A nanobody for a positively charged, tyrosine-bearing site on a DUF7704 protein

How does a small binder hold a surface crowded with arginine and lysine? Such a surface repels positive charge and invites acids, yet its long side chains also offer greasy stretches, and tyrosines and exposed strand backbone lie close by. The target is the DUF7704 domain-containing protein from Pleosporales, and the binder is a nanobody. Every structure here is a computer model, and every binding outcome is a prediction computed from such models, not a laboratory measurement. Residues are numbered sequentially along each chain shown.

Target sequence: MTPSYTRIPNFYRLFFTYLDPLICVWGASMDFFLPSLVLSSHIPSPPVPDQGHIMVLTQRGGGMLDFGIVSAVLLRYTDDVNIWSIVQVACLTVDLAYYWSAWRVLGGQGRLSPGAWRAEDWASLGITVFAGAVRAAFLMGVGFGKEEGVKGVKGVKRQ

Starting nanobody: QVQLQESGGGLVQAGGSLRLSCKASGITHSNYIMTWYRQAPGKERELVALIKNNGKTATVDSVKGRFTISRDNVQNTVYLEMNNLKPEDTAVYYCNADDIMWVFDYWGQGTQVTVSS

This is the structural model for those sequences.
């Protein structure tokens, strides 16, 4: 393989063009229509959503749809690793902001120890850490190679 | 559904040339990576050359300088120009269309290339 071309592994193509956009849409719908549920992710007995919560969560939901559209649509039109990397760096900054917010909120509650975490804390952190890890793995080039086993390099029979 | 039909294979003397064609039908968009693979008897299938939707190409080192891949987007046809053929190039050559939009790939039936010494 001439080194002028790097093929993005299908795992990343499937994750960032299918699964990640679905997560974005699901998260945005919660921000728009279920603010109490969103607040409960890291706040036991959360407050009743006020006008500030509604304003900020509605805007955050719009931002999640923005990234979802970019990931689901733009990335289907290109195989350019640089373009994909720019999208992942942008999404990673959102993940980092989430980790910082969780640290501040759980810290203010005295719940930074994993032993103090509810199922809601584990679920929210788990999905975000997993998505962030996939972005970091992509940016580090994990799993990139000259050929892929998915294309059946060994003995694939004709249909 | 995308379907690929290879043609242009055959028997040729060492040092000769062939041009393989891969006609694609059922194409709904232009975002495909088109690849030629080959499989010799008793060996694993190997990548030979590819052409991206933006026109960039790559070839495996063993055929560098001898094989050239090109595409006609109007006719949805990909070509593999094979020059200075050697007996070790003898194989069934397969066309593959990798749909980068929907993350799915399609295969042709293959065309036999035989290079006699």
């Amino acid at each position: 393989m001439t080194p002028s071309y790097t093929r993005i592994p299908n795992f990343y193509r499937l994750f960032f063009t299918y699964l990640d956009p679905l997560i974005c849409v699901w998260g945005a719908s919660m921000d728009f229509f279920l603010p109490s549920l969103v607040l409960s992710s890291h706040i036991p007995s959360p407050p009743v959503p006020d006008q500030g919560h509604i304003m900020v969560l509605t805007q955050r939901g719009g931002g999640m749809l923005d990234f979802g559209i970019v990931s689901a649509v733009l990335l289907r039109y290109t195989d350019d690793v640089n373009i994909w990397s720019i999208v992942q760096v942008a999404c990673l900054t959102v993940d980092l902001a989430y980790y910082w917010s969780a640290w501040r909120v759980l810290g203010g509650q005295g719940r930074l120890s994993p032993g103090a975490w509810r199922a809601e804390d584990w679920a929210s952190l788990g999905i975000t850490v997993f998505a962030g890890a996939v972005r970091a793995a992509f940016l580090m080039g994990v799993g990139f190679g000259k050929e892929e086993g998915v294309k059946g390099v060994k003995g694939v029979k004709r249909q | 559904q995308v379907q690929l039909q290879e043609s242009g294979g055959g028997l040729v003397q060492a040092g000769g040339s062939l041009r393989l064609s891969c006609k694609a039908s059922g194409i709904t968009h232009s975002n495909y990576i088109m690849t030629w693979y080959r499989q010799a008897p008793g060996k694993e299938r190997e990548l030979v050359a590819l052409i991206k939707n933006n026109g960039k190409t790559a070839t495996v080192d063993s055929v560098k300088g001898r094989f050239t891949i090109s595409r006609d987007n109007v006719q949805n046809t990909v070509y593999l120009e094979m020059n200075n053929l050697k007996p070790e190039d003898t194989a069934v050559y397969y066309c593959n269309a990798d749909d980068i939009m929907w993350v799915f790939d399609y295969w042709g039936q293959g065309t036999q290339v035989t290079v006699s010494s």

In the starting model, binder CDR3 does much of the work. Asp98 forms salt bridges with target Arg7, Arg13 and Lys151, while Val103 sits among Asn10, Arg13, Leu14 and Tyr18. In CDR2, Leu50 and Lys52 lie against target Tyr5. This design is the first current lead, and each mutant is compared with the lead of its moment.

Q: Binder Asp98, in CDR3, faces three basic target residues. What does Asp98Glu do, keeping the charge but lengthening the side chain?

A: It is a poorer predicted binder, so the start remains the current lead. Asp98 bridges target Arg7, Arg13 and Lys151; Glu98 keeps the two arginines but loses the lysine, and the pose shifts. The extra length probably disturbs a compact charge cluster.

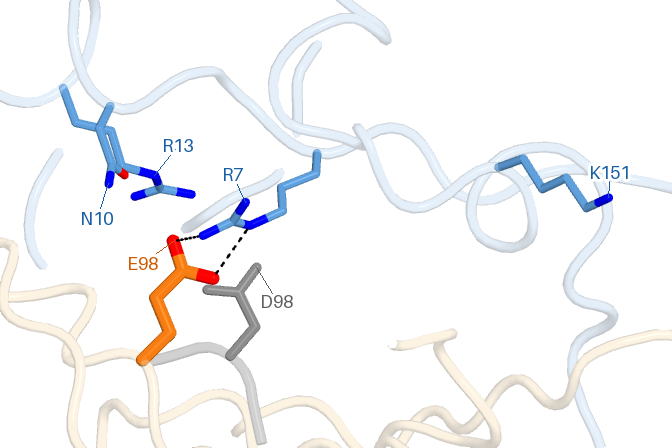
Asp98Glu in close-up, with the old side chain gray, the new one orange and target residues Arg7, Asn10, Arg13 and Lys151 blue. Each close-up shows one of several predicted models, with close polar atoms joined by dashes; the text counts only contacts that most of the models share.

Q: Next door, the backbone of binder Asp99 hydrogen-bonds to target Arg13. What follows from Asp99Arg?

A: A large predicted loss, and the lead is unchanged. The mutant yields no reliable modelled pose, so its new contacts cannot be read. Arginine is bulkier than aspartate and brings positive charge near a positive target residue; either could contribute.

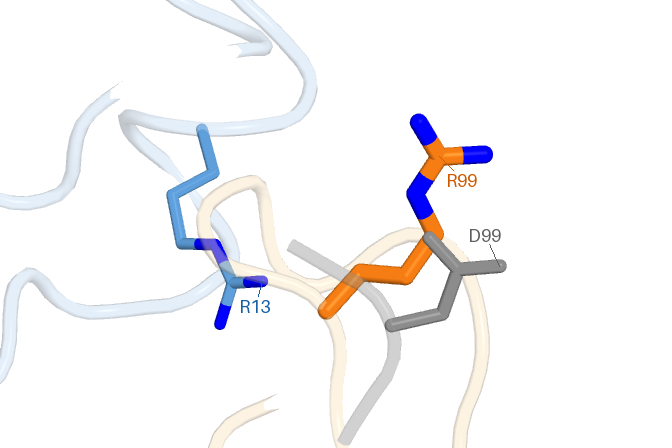
Asp99Arg in close-up, laid onto the earlier design's pose, with target Arg13.

Q: Binder Trp102, also in CDR3, covers target Arg76 and uses its backbone to hydrogen-bond to Tyr18. How does Trp102Asp fare?

A: The replacement is predicted to impair binding, and the lead stays put. Again the model finds no dependable pose. A likely reason is the loss of the broad aromatic surface, which a small acid cannot supply even near an arginine.

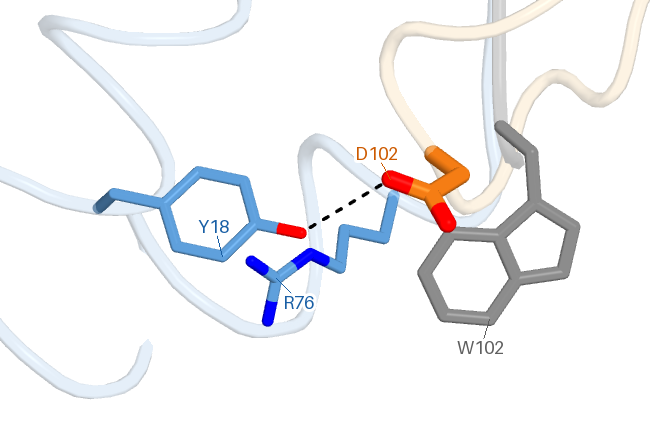
Trp102Asp in close-up, with target Tyr18 and Arg76.

Q: Binder Asn53, in CDR2, lies at the margin, only grazing target Tyr77. What does Asn53Asp change?

A: Predicted affinity is about the same, so the replacement is not carried forward. Asp53 has no steady target contact and the pose shifts. With so little contact to begin with, this side chain probably contributes little.

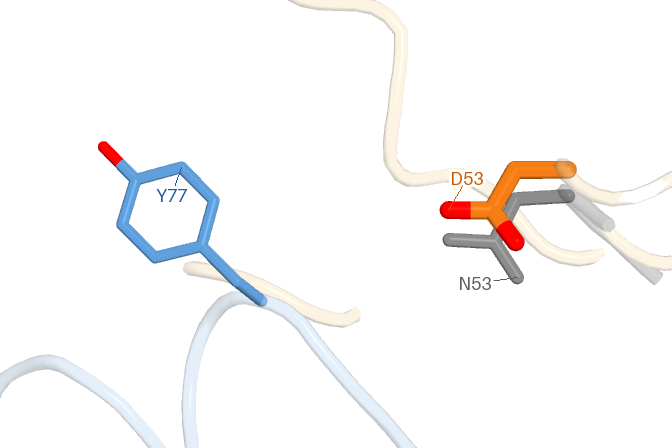
Asn53Asp in close-up, with target Tyr77.

Q: Binder Lys56, in CDR2, makes no steady contact with the target. What happens with Lys56Phe?

A: The modelled interaction gets stronger, and this mutant becomes the current lead. Phe56 now rests against target Arg158, though the pose also shifts. Aromatic surface can lie well against arginine, whereas lysine would bring like charge; that is a plausible source of the gain.

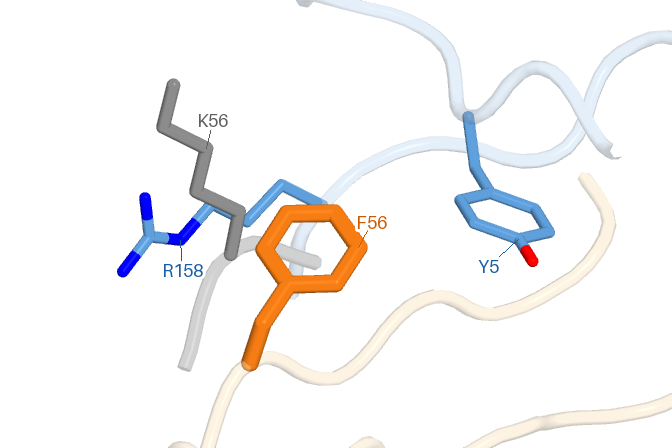
Lys56Phe in close-up, with target Tyr5 and Arg158.

Q: Binder Ile33, in CDR1, rests against target Tyr5. What does the slightly smaller Ile33Val do to the new lead?

A: It is a better predicted binder and takes over as the current lead. Val33 touches Tyr5 and Asp79 only lightly, and Tyr37 loses its contact with Lys151. Meanwhile, the Asn31 side chain gains a hydrogen bond to the backbone of target Arg76. The smaller side chain may permit this rearrangement, but the contacts do not settle the matter.

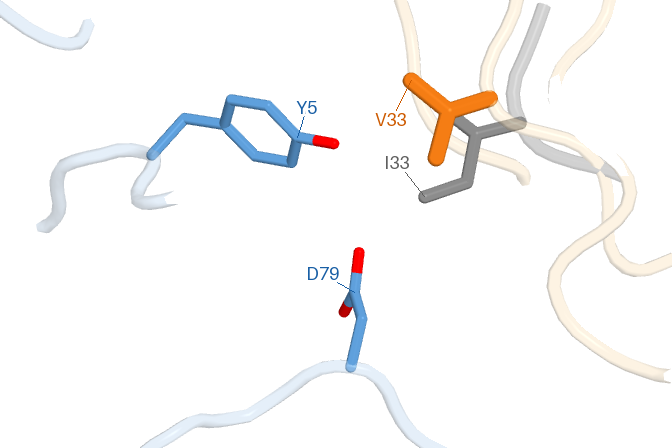
Ile33Val in close-up, with target Tyr5 and Asp79.

Q: Binder Val103, in CDR3, nestles among target Asn10, Arg13, Leu14 and Tyr18. What is the effect of Val103Gly?

A: Predicted affinity is far lower, and the lead is kept. Gly103 only grazes Asn10, Arg13 and Leu14, the pose shifts, and the Asp99 backbone bond to Arg13 disappears. Removing the nonpolar side chain probably leaves this pocket poorly filled.

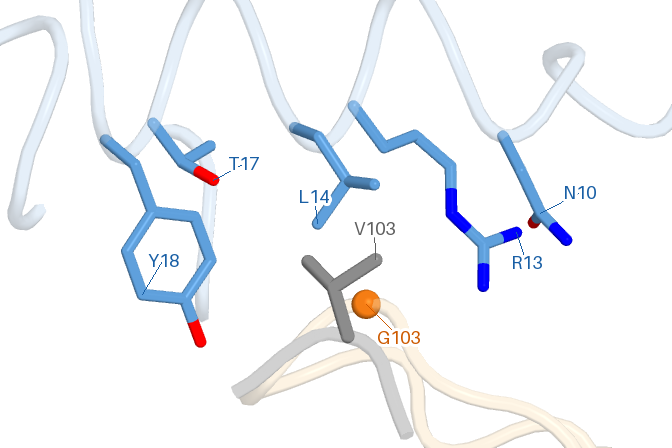
Val103Gly in close-up, with target Asn10, Arg13, Leu14, Thr17 and Tyr18.

Q: The lead now carries Phe56 and Val33, and its Asp98 bridges target Arg7 and Arg13. Does Asp98Glu behave differently in this setting?

A: The direction is the same but the predicted loss is larger, so Asp98 is retained. Glu98 holds Arg7 alone. The Asp99 backbone bond to Arg13 and the Ile100 contact with Asp79 also vanish. Since charge is unchanged, the added length is again the likely problem.

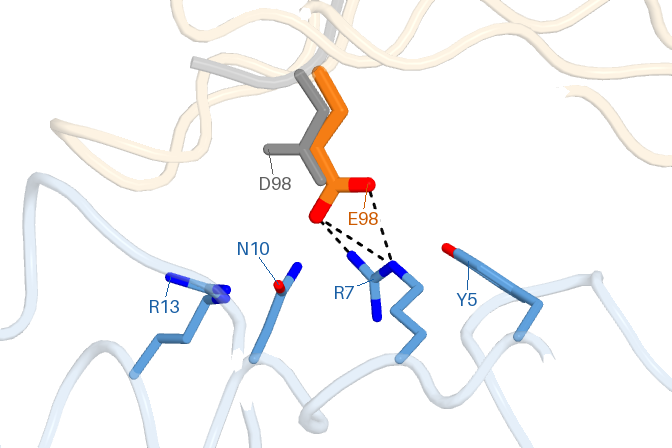
Asp98Glu in close-up on the later lead, with target Tyr5, Arg7, Asn10 and Arg13.

Q: Binder Ala58, in CDR2, lightly touches target Lys154, Gly155 and Val156. What comes of trimming it with Ala58Gly?

A: The replacement is predicted to improve binding, and it joins the current lead. Gly58 lightly meets Val156, Lys157, Arg158 and Gln159, while Leu50 gains a contact with Val156. Less bulk may let CDR2 sit better along this stretch.

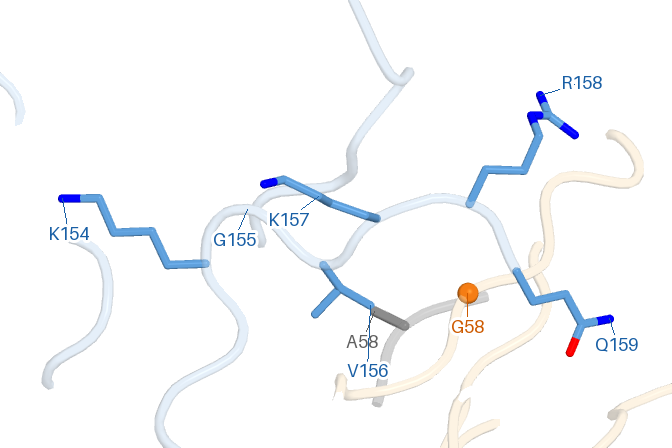
Ala58Gly in close-up, with target Lys154, Gly155, Val156, Lys157, Arg158 and Gln159.

Q: Binder Asp105, in CDR3, forms a salt bridge with target Arg7. What if Asp105Tyr trades charge for an aromatic ring?

A: Predicted affinity hardly moves, and the lead is unchanged. Tyr105 lies against Arg7 and Glu148 instead. The pose shifts, with framework and CDR2 contacts both gained and lost. The aromatic contact may roughly repay the lost salt bridge.

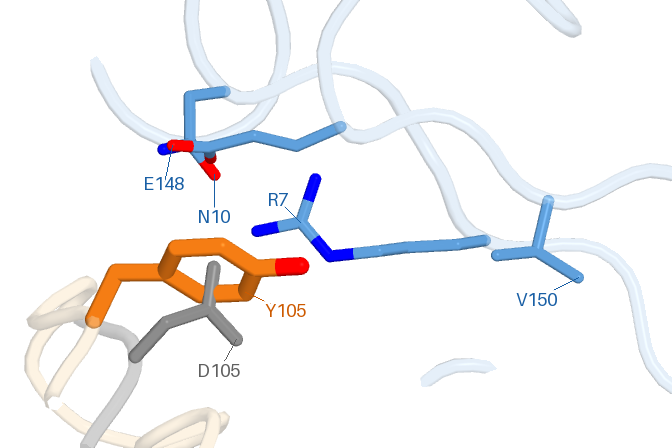
Asp105Tyr in close-up, with target Arg7, Asn10, Glu148 and Val150.

Q: Back at binder Asp99, whose backbone bonds to target Arg13, what does Asp99Trp do?

A: There is a large predicted loss, and Asp99 stays in the lead. No trustworthy pose emerges, so the contacts cannot explain the details. Tryptophan is much larger than aspartate, and lack of room is a reasonable inference.

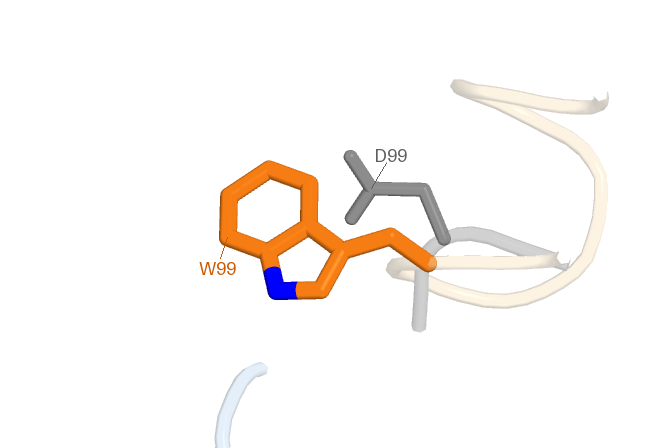
Asp99Trp in close-up, laid onto the earlier design's pose, with no target residue close enough to be drawn.

Q: Binder Thr57, in CDR2, pairs backbone to backbone with target Gln159, and its side chain adds a further hydrogen bond and contact. What does Thr57His do?

A: The mutant is predicted to bind about as well as the lead, which remains in place. His57 keeps the backbone pairing but loses the side-chain interactions. Nearby, Phe67 gains a backbone hydrogen bond to Gln159 as Ile69 loses one. The preserved pairing may explain the tolerance.

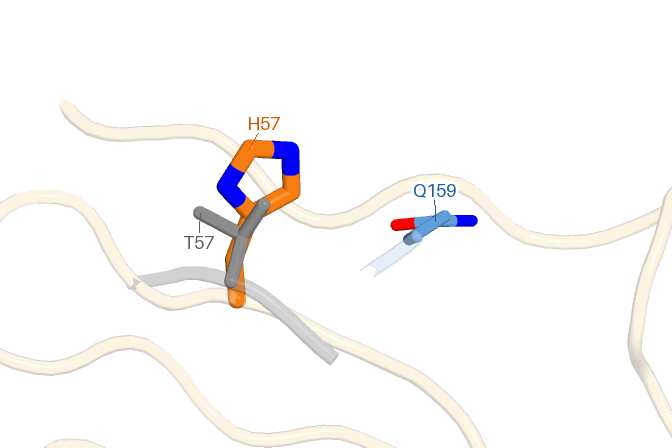
Thr57His in close-up, with target Gln159.

Q: Asp99Glu keeps the negative charge at that CDR3 position. Is charge enough?

A: No: the modelled interaction gets much weaker, and the lead is kept. Glu99 even retains the backbone bond to target Arg13, but Asn31 loses its bond to the Arg76 backbone and Asp105 its salt bridge with Arg7. Extra size is common to all the replacements tried here, so a tight fit is the simplest inference.

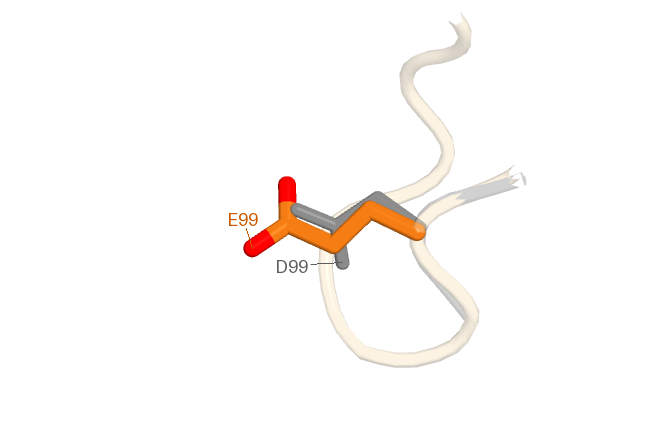
Asp99Glu in close-up, with no target residue close enough to be drawn.

Q: What does a larger aromatic side chain do at binder position 57, in Thr57Tyr?

A: Predicted affinity is essentially level, and the lead does not change. Tyr57 shifts its backbone pairing from target Gln159 to Val156 and lies against Val156 and Arg158. The pose moves, and neighbouring contacts are exchanged. Backbone pairing survives in a new register, which may offset what is lost.

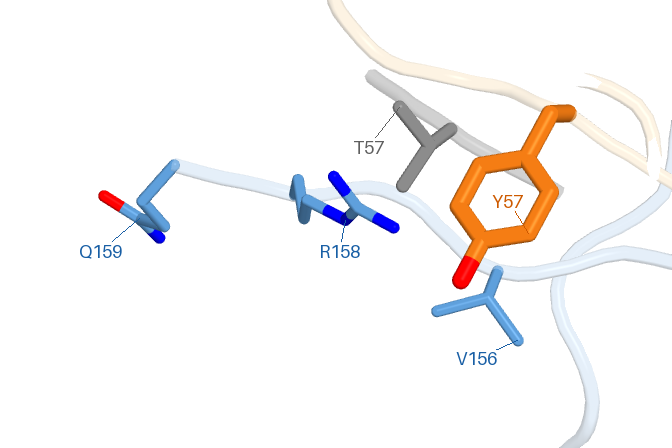
Thr57Tyr in close-up, with target Val156, Arg158 and Gln159.

Q: Binder Gly58 lightly meets target residues Val156 through Gln159. What does the branched side chain of Gly58Val do?

A: It is a far poorer predicted binder, so Gly58 stays. Val58 only grazes Tyr5, the pose shifts, and Val33, Tyr37 and Leu47 each lose a target contact. Bulk at this position probably pushes CDR2 out of place.

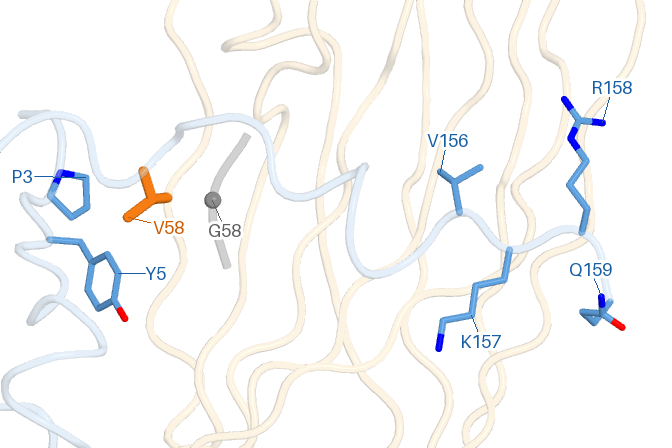
Gly58Val in close-up, with target Pro3, Tyr5, Val156, Lys157, Arg158 and Gln159.

The overall best is therefore the lead carrying Lys56Phe, Ile33Val and Ala58Gly. It is predicted to bind far better than the start, although confidence in its modelled interface is only moderate.

Final nanobody: QVQLQESGGGLVQAGGSLRLSCKASGITHSNYVMTWYRQAPGKERELVALIKNNGFTGTVDSVKGRFTISRDNVQNTVYLEMNNLKPEDTAVYYCNADDIMWVFDYWGQGTQVTVSS

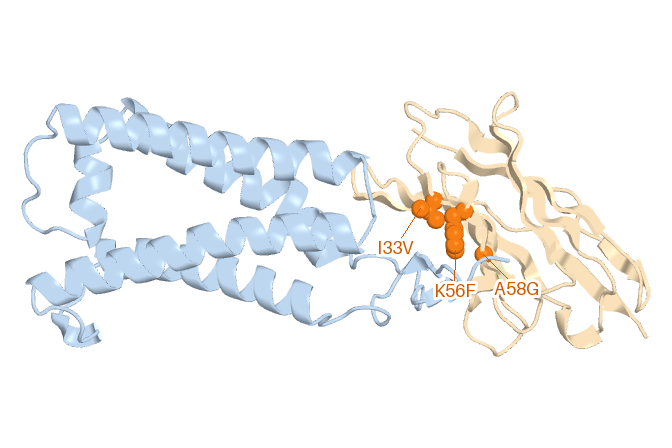
The whole final complex, with the target pale blue, the binder pale orange and the side chains that differ from the start shown as orange spheres.

What does this target want from a binder? The predictions favor a compact acid at position 98, facing target Arg7 and Arg13; glutamate is disfavored there despite its matching charge. They also favor aspartate at 99, where arginine, tryptophan and glutamate all fail to match it. At 103, a nonpolar side chain such as valine suits the pocket and glycine leaves it underfilled. At 102, the aromatic tryptophan is preferred to aspartate, the only alternative tried.

In CDR2, the predictions favor phenylalanine over lysine at 56, beside target Arg158, and glycine at 58, where valine's bulk is best avoided. Valine is preferred to isoleucine at 33, for reasons less clear. Positions 53, 57 and 105 tolerate the replacements tried, so they offer room for variation. The broad lesson is to answer the positive charge with short, well-placed acids, to set aromatic or nonpolar surface where the model shows room for it, and to keep CDR2 slim where it runs beside the target's strand.